The target was an SRPBCC domain-containing protein from Saccharomycetales.

Target sequence: MPLISETIEIDCDVQKVRKTFQNFINYSSWTAFIQTIEVTTPGKTQDTVSVGDELKVKVCLPKSKKESIFTPTVLENSESCFKWCGTLLSNYIFSGEHSFTFKQLENGSTEVIQSENFTGMLSSPIFMLIGEDTKEGFKLFNAALKQESEKKD

Starting minibinder: DEEEEEREELMRLLRRLREQALEMRRSGSRDGLRAIKIFRTVLIIAAQYAGSDNEDQIEFIIDAAEDYLDSEELLDFILRFIEELMRAIEQQ

Modelled complex:
């Protein structure tokens, strides 16, 4: 079961980083890789989304430049973690648990880990195809989050 | 019984596509357009088997394959994809 994981240290407190991450409506102004996140469960917003709610997520792989839209389900939304489960084609073919963890460090910074576990009957060949591009995407998103979080209000 | 017949038809299609890709590899073919046509058909079969109709995701996978793989690598990848899909369908 393949795993991609990319870590970054962001020089601001965890509440700022988490708030920046959760402000999906502003993504078009600063993100890379994950272009948009929209909460699609009726009556829910980025501020009220919870486990079981549905998202519409648009990504752009940095090398191929191809955009893809998928509709994952939220698995966790806490101060320390935002996690969803998404699919490529279907959950039987290729499924991934995408996770962001946020940890307050003693030096005042925040550790962000973006990771994904791949599952599904065709996960191995699809991972061989897009895994490195996806890993680069994780790095780019993490760096963009750092830049945006560290901006002064 | 209708489900079993549909599975058997999908397997027949996949075997035929596999044979076409194997023949292309044996002959040293560099016909990338033909290889992509085979791959698109395989992805359509995979989506139908899984109950999906997401054409944008099919094109996403094809574009990634074209960006990352040369013609020999593409044929090897397509063959592996077909074999994994056939195994999954047989286990149902």
């Amino acid at each position: 079961m393949p795993l991609i994981s990319e870590t970054i240290e962001i020089d601001c407190d965890v509440q700022k980083v988490r708030k920046t991450f959760q402000n999906f409506i502003n993504y078009s102004s600063w993100t890379a890789f994950i272009q948009t996140i929209e909460v699609t469960t009726p009556g829910k917003t980025q501020d009220t989304v919870s486990v079981g709610d549905e998202l519409k997520v648009k990504v752009c792989l940095p090398k191929s430049k191809k955009e893809s839209i998928f509709t994952p389900t939220v698995l966790e939304n806490s101060e320390s973690c935002f996690k969803w489960c998404g699919t490529l084609l279907s959950n039987y073919i290729f499924s991934g648990e995408h996770s962001f963890t946020f940890k307050q460090l003693e030096n005042g910074s925040t550790e962000v880990i973006q990771s994904e576990n791949f599952t599904g009957m065709l996960s191995s060949p699809i991972f061989m195809l897009i895994g490195e591009d996806t890993k680069e995407g994780f790095k780019l998103f993490n760096a963009a989050l750092k830049q945006e979080s560290e901006k002064k209000d | 019984d209708e489900e079993e017949e549909e599975r058997e038809e999908l397997m027949r299609l996949l075997r035929r596509l596999r044979e076409q890709a194997l023949e292309m590899r044996r002959s040293g073919s560099r016909d990338g357009l033909r290889a992509i046509k085979i791959f698109r058909t395989v992805l359509i079969i995979a989506a139908q088997y899984a109950g999906s109709d997401n054409e944008d995701q099919i094109e996403f996978i094809i574009d990634a394959a074209e960006d990352y793989l040369d013609s020999e690598e593409l044929l090897d990848f397509i063959l592996r994809f077909i074999e994994e899909l056939m195994r999954a369908i047989e286990q149902q």

Every structure and effect on binding described here is a computed prediction, presumably a reasonable guess, and none was measured.

## Variant 1

The binder's phenylalanine 60 was changed to leucine and phenylalanine 81 to histidine. Phe60, in helix 3, had rested against target Leu61, Lys66, Ser68 and Leu88, and Phe81, in helix 4, against target Leu122, Pro125 and Ile126. The binder bearing both changes was predicted to stick far worse than the starting design, the incumbent. No reliable complex emerged. A smaller side chain at 60 or a polar ring at 81 may have suited these largely hydrophobic patches poorly.

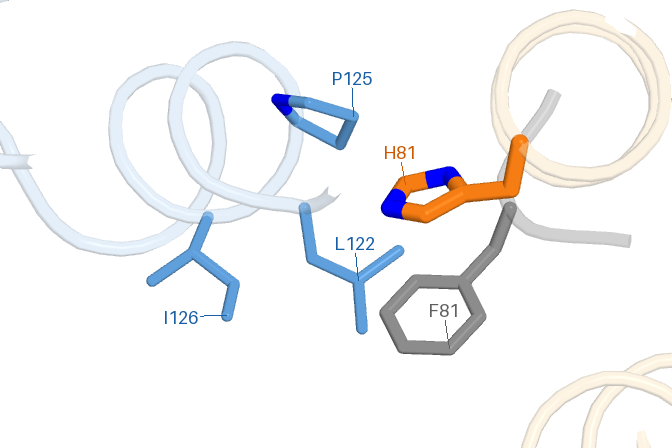
Phenylalanine 81 (gray) to histidine (orange), with target Leu122, Pro125 and Ile126 in blue. These views use one predicted model apiece and draw its polar contacts as dashes; the text counts only contacts that most of the models share.

## Variant 2

Serine 52 went to leucine, asparagine 54 to phenylalanine and tyrosine 68 to histidine. In a binder loop, Ser52 had hydrogen-bonded to the backbone of target Leu89, which Asn54 grazed; Tyr68 had hydrogen-bonded to target Asp133. With these changes, the binder likely ranked far below the incumbent. Its placement was uncertain, but leucine's side chain could not have replaced serine's bond.

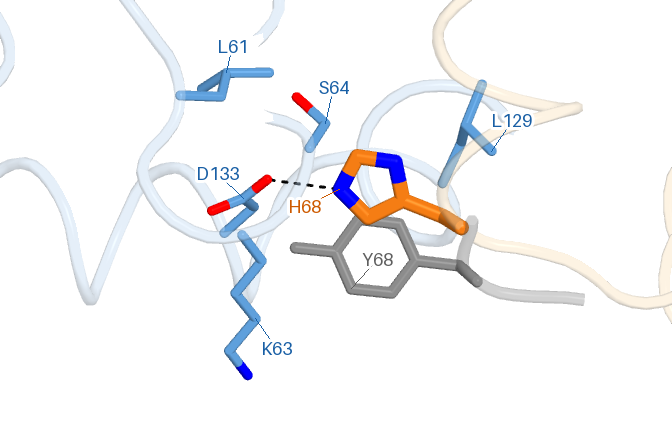
Tyrosine 68 to histidine, with target Lys63 and Asp133.

## Variant 3

Serine 52 to leucine was paired with aspartate 67 to glutamate and glutamate 84 to aspartate. The old residues had contacted target Leu89, Ser64 and Pro125, respectively. This binder was predicted to underperform the incumbent badly and had no dependable pose. Both acid swaps preserved charge, so suspicion fell again on losing the serine hydroxyl.

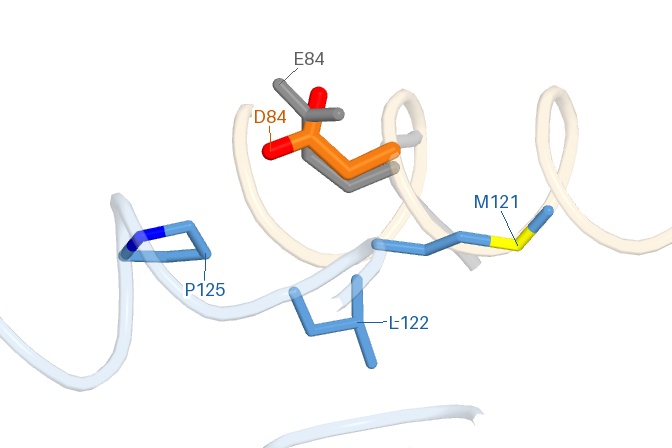
Glutamate 84 to aspartate, with target Met121, Leu122 and Pro125.

## Variant 4

Alanine 46, in helix 2, went to glutamate and asparagine 54 to tyrosine. They had only brushed target Ile93 and Leu89, respectively. The variant was expected to bind worse. It could not be placed with confidence, though a charge beside hydrophobic target Ile93 was a plausible cost.

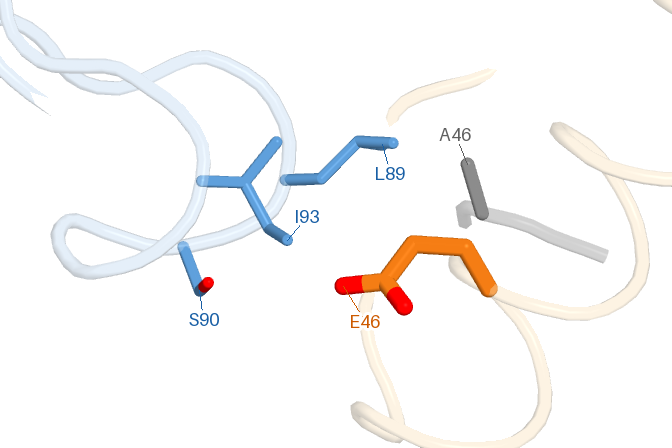
Alanine 46 to glutamate, with target Leu89, Ser90 and Ile93.

## Variant 5

Glutamine 57 went to leucine, alanine 64 to threonine and alanine 65 to glycine, all in helix 3. Gln57 had hydrogen-bonded to the target backbone at Thr87 and Leu89, and both alanines had touched target Leu129. The binder bearing these changes stuck far worse than the incumbent in the prediction, with no settled pose. Leucine lacked glutamine's bonding groups, and glycine may have loosened the helix.

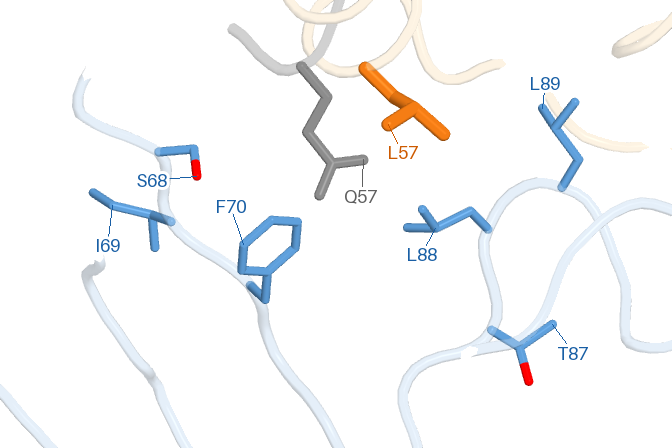
Glutamine 57 to leucine, with target Thr87, Leu88 and Leu89.

## Variant 6

Glutamine 57 went to aspartate and phenylalanine 60 to tryptophan. Both had lain against target Leu88. With this pair, the binder likely ranked above the incumbent, and it took over that role.

Asp57 kept the backbone bond to target Leu89, though not the one to Thr87. Trp60 left target Leu61 and Lys66, stayed on Leu88, reached Ile130 and hydrogen-bonded to Ser68. An indole, with its broad face and NH donor, plausibly suited this mixed surface, although neither change was tested alone.

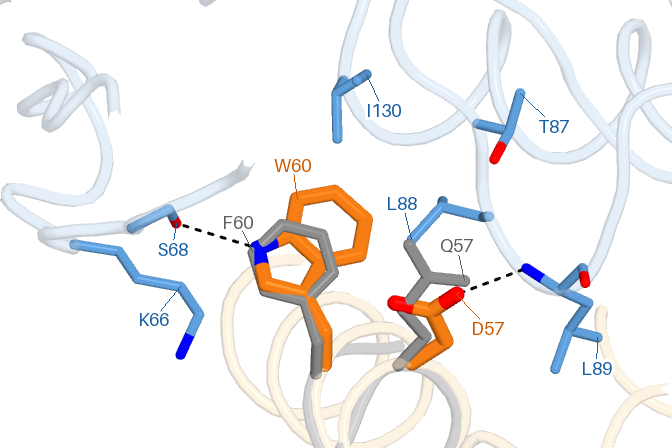
Phenylalanine 60 to tryptophan and glutamine 57 to aspartate, with the old binder overlaid on the new pose, beside target Ser68, Leu88, Leu89 and Ile130.

## Variant 7

In helix 4, glutamate 73 went to lysine, phenylalanine 81 to alanine and glutamate 84 to alanine. Glu73 had made no lasting contact, Phe81 had touched target Leu122 and Pro125, and Glu84 that same proline. The new binder was predicted to outbind the incumbent, and all three changes were carried forward.

Ala81 still met target Pro125, Ala84 skimmed target Met121 and Leu122, and Lys73 had no steady partner. Binder Phe39, Ile58 and Ile61 gained target Leu129, Leu89 and Ile126, respectively, while Tyr68 lost target Asp133. Smaller side chains may have let the helices settle differently.

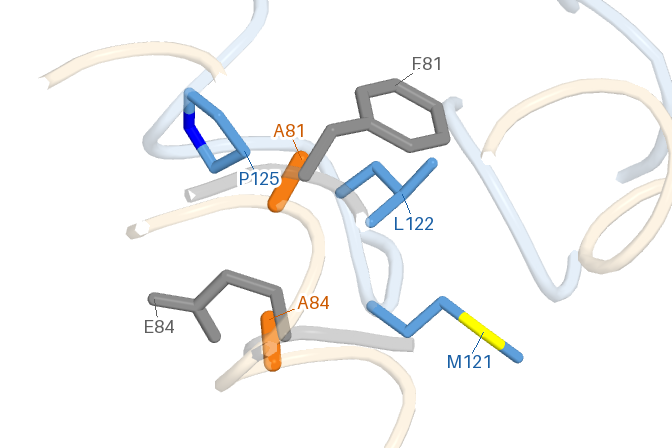
Phenylalanine 81 and glutamate 84 to alanine, with target Met121, Leu122 and Pro125.

## Variant 8

Aspartate 67 went to proline and alanine 88 to glutamate. Asp67 had grazed target Ser64 and Lys66, and Ala88 had sat on target Met121. The variant bound worse in the model. Glu88 kept that contact and added a hydrogen bond to target Tyr92, whereas Pro67 held no stable contact. Proline's strain on helix 3 may have outweighed the new bond.

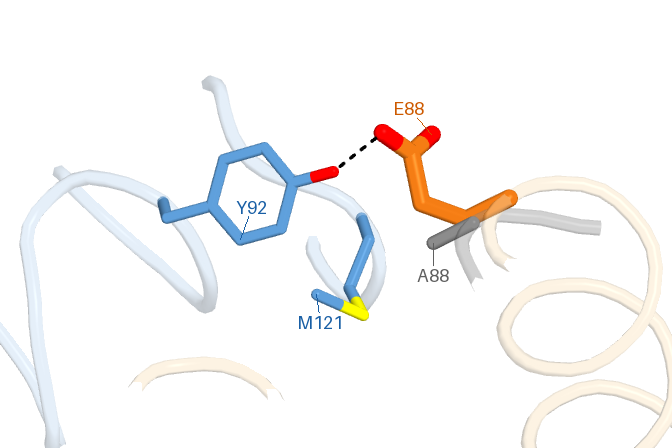
Alanine 88 to glutamate, with target Tyr92 and Met121.

## Variant 9

Valine 42 went to isoleucine, arginine 80 to glutamine and alanine 84 back to glutamate. Val42 had lacked a steady partner, Arg80 had leaned on target Met128, and Ala84 had skimmed target Met121 and Leu122. The binder bearing these changes was predicted to stick worse than the incumbent. Ile42 stayed unengaged, Gln80 met target Pro125, and binder Asp63 lost its packing against target Lys66. Glu84 brought charge near hydrophobic residues without gaining contact, a possible penalty.

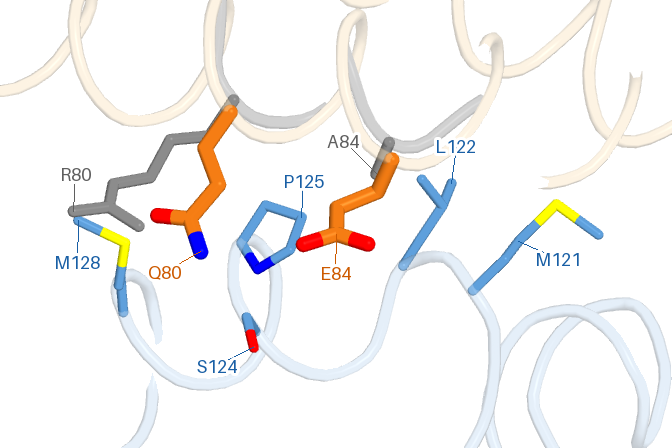
Arginine 80 to glutamine and alanine 84 to glutamate, with target Met121, Leu122, Pro125 and Met128.

## Variant 10

Alanine 47 went to isoleucine and alanine 65 to leucine. Ala47 had lightly touched target Leu89 and Ile93, and Ala65 had nestled against target Leu129. With both changes, the binder likely ranked far below the incumbent. Ile47 engaged target Leu89, but binder Ile58 lost it; Leu65 only grazed target Leu129, and Trp60 traded target Ile130 for Phe70. The added bulk probably disturbed a close fit.

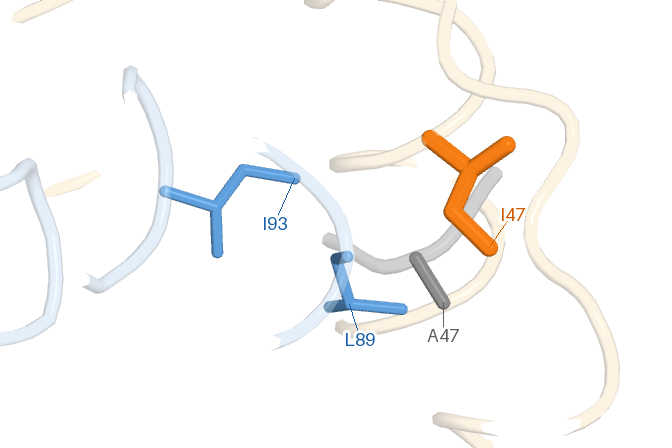
Alanine 47 to isoleucine, with target Leu89 and Ile93.

## Variant 11

Alanine 50 went to serine, alanine 64 to histidine and phenylalanine 77 to valine. Ala50 had touched target Ile93, Ala64 had scarcely reached target Lys66 and Ile130, and Phe77 had covered target Met128 and Leu129. This binder was predicted to outbind the incumbent by a wide margin and replaced it.

Ser50 kept its partner, His64 pressed against both residues that alanine had only grazed, and Val77 added target Pro125. Binder Lys73 now hydrogen-bonded to the backbone of target Met128, and Trp60 gained target Phe70. Filling space at 64 while trimming 77 may have matched the surfaces better, but the credit could not be divided.

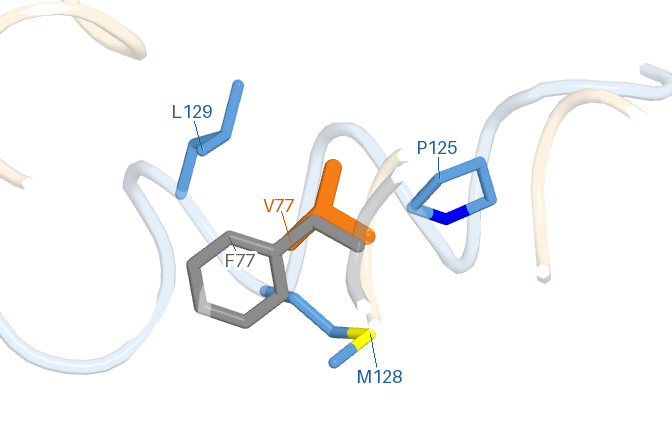
Phenylalanine 77 to valine, with target Pro125, Met128 and Leu129.

## Variant 12

Aspartate 76 went to glutamate and arginine 80 to glutamine. Asp76 had brushed target Met128; Arg80 had hydrogen-bonded to target Ser124 and lain along Pro125 and Met128. The variant was expected to bind about as well, and the incumbent stayed. Glu76 remained peripheral, Gln80 kept only target Pro125, and binder Asp63 lost its salt bridge to target Lys66. These polar links therefore seemed dispensable here.

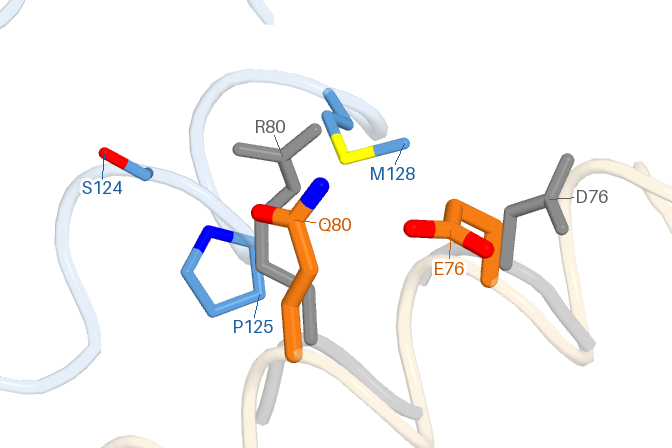
Arginine 80 to glutamine and aspartate 76 to glutamate, with target Ser124, Pro125 and Met128.

## Variant 13

Alanine 46 went to glutamine, serine 50 to glycine and valine 77 to leucine. Ala46 had skimmed target Ile93 and Leu122, Ser50 had rested on target Ile93, and Val77 on target Pro125, Met128 and Leu129. As modelled, the binder bearing these changes stuck far worse than the incumbent. Gln46 met target Leu89 and Ile93, and the Gly50 backbone bonded to target Ser90. However, Leu77 lost target Pro125 and binder Tyr49 lost target Met121, suggesting that longer side chains had shifted the fit.

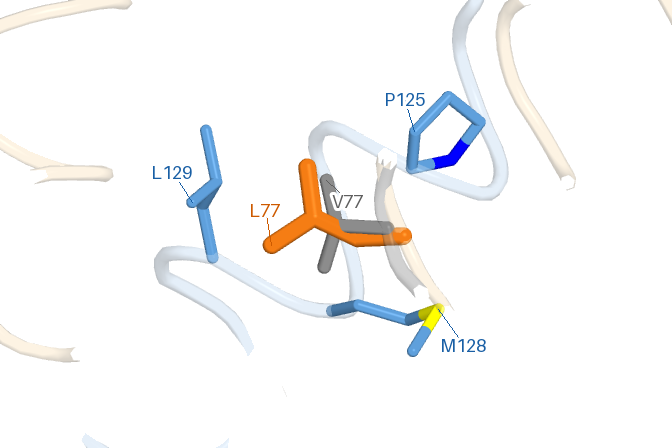
Valine 77 to leucine, with target Pro125, Met128 and Leu129.

## Variant 14

Alanine 47 went to valine, histidine 64 to arginine and alanine 88 to lysine. Ala47 had touched target Leu89, His64 target Lys66 and Ile130, and Ala88 target Met121. With these changes, the binder likely ranked below the incumbent. All those contacts survived, and Arg64 added hydrogen bonds to target Ser68 and the Glu67 backbone. Yet binder Ser52 and Ile58 lost their packing against target Leu89, perhaps crowded out by Val47.

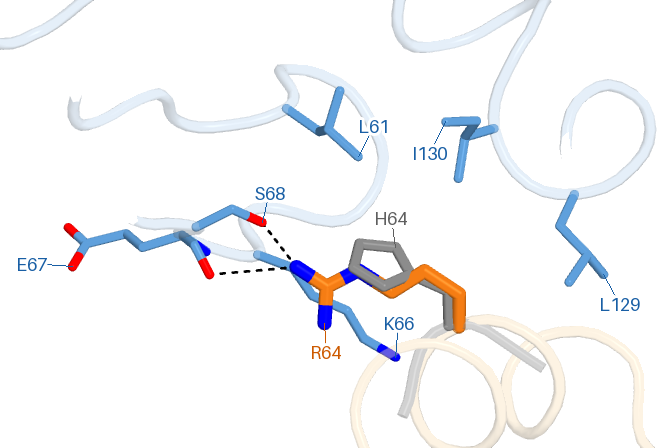
Histidine 64 to arginine, with target Lys66, Glu67, Ser68 and Ile130.

## Variant 15

Leucine 43 went to tyrosine, aspartate 67 to glutamine and valine 77 to isoleucine. Leu43 had grazed target Leu89 and Leu122, Asp67 had formed a salt bridge with target Lys66, and Val77 had sat on the target's Pro125, Met128 and Leu129. This binder was predicted to underperform the incumbent severely. Ile77 kept valine's partners and Tyr43 engaged target Leu122, but Gln67 lost the bridge and binder Ala65 left target Leu129. Either the missing charge or the extra bulk could have been responsible.

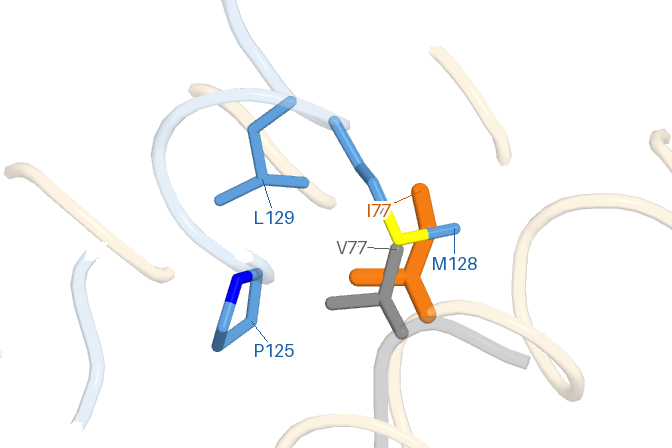
Valine 77 to isoleucine, with target Pro125, Met128 and Leu129.

## Variant 16

Isoleucine 58 went to leucine and lysine 73 to arginine. Ile58 had touched target Leu89, and Lys73 had bonded to the backbone of target Met128. The variant bound about as well in the prediction and was not adopted. Arg73 kept the bond and added a salt bridge to target Glu132, while Leu58 barely reached target Leu89. Gains and losses may have cancelled.

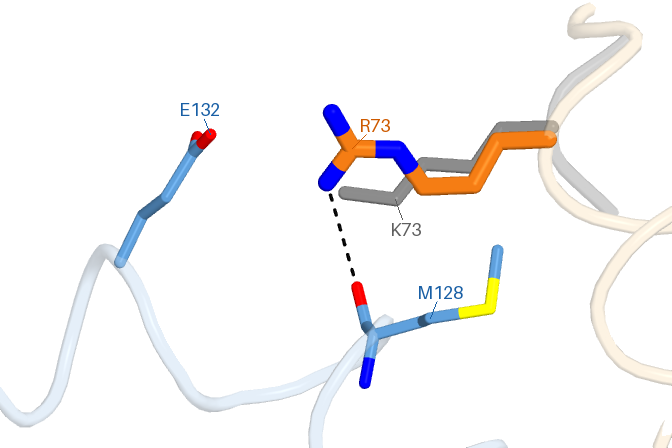
Lysine 73 to arginine, with target Met128 and Glu132.

## What the predictions favored

The best design was variant 11, which also carried the changes of variants 6 and 7. It had a confidently modelled interface and was predicted to bind far better than the start.

Final sequence: DEEEEEREELMRLLRRLREQALEMRRSGSRDGLRAIKIFRTVLIIAAQYSGSDNEDDIEWIIDHAEDYLDSEKLLDVILRAIEALMRAIEQQ

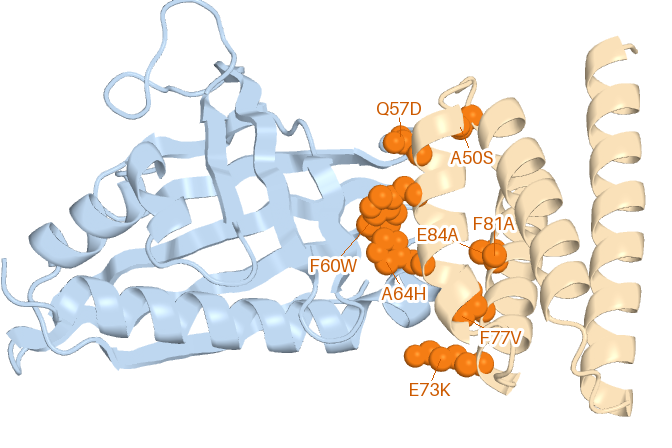
The final complex, with the target pale blue, the binder pale orange and side chains differing from the start as orange spheres.

Because changes always came in groups, preferences at single positions remained inferences. The predictions favored a close fit over a mostly hydrophobic surface, anchored by short polar side chains, Ser52 and Asp57, bonded to the backbone of target Leu89. In helix 3 they favored rings with polar groups: Trp60 against target Ser68, Phe70, Leu88 and Ile130, and His64 against target Lys66 and Ile130, with Asp67 pairing with that lysine.

Elsewhere they favored small residues: Val77, Ala81 and Ala65 against the target helix bearing Pro125 and Leu129, Ala47 and Ser50 beside target Leu89 and Ile93, and Ala84 and Ala88 near target Met121. Binder positions 58, 73, 76 and 80 tolerated modest substitutions.

The predictions argued against leucine at binder positions 52 and 57, extra bulk at 46, 47, 65 and 77, charge at 84 and 88, and proline or glycine within the helices. Added hydrogen bonds did not rescue variants that lost packing elsewhere.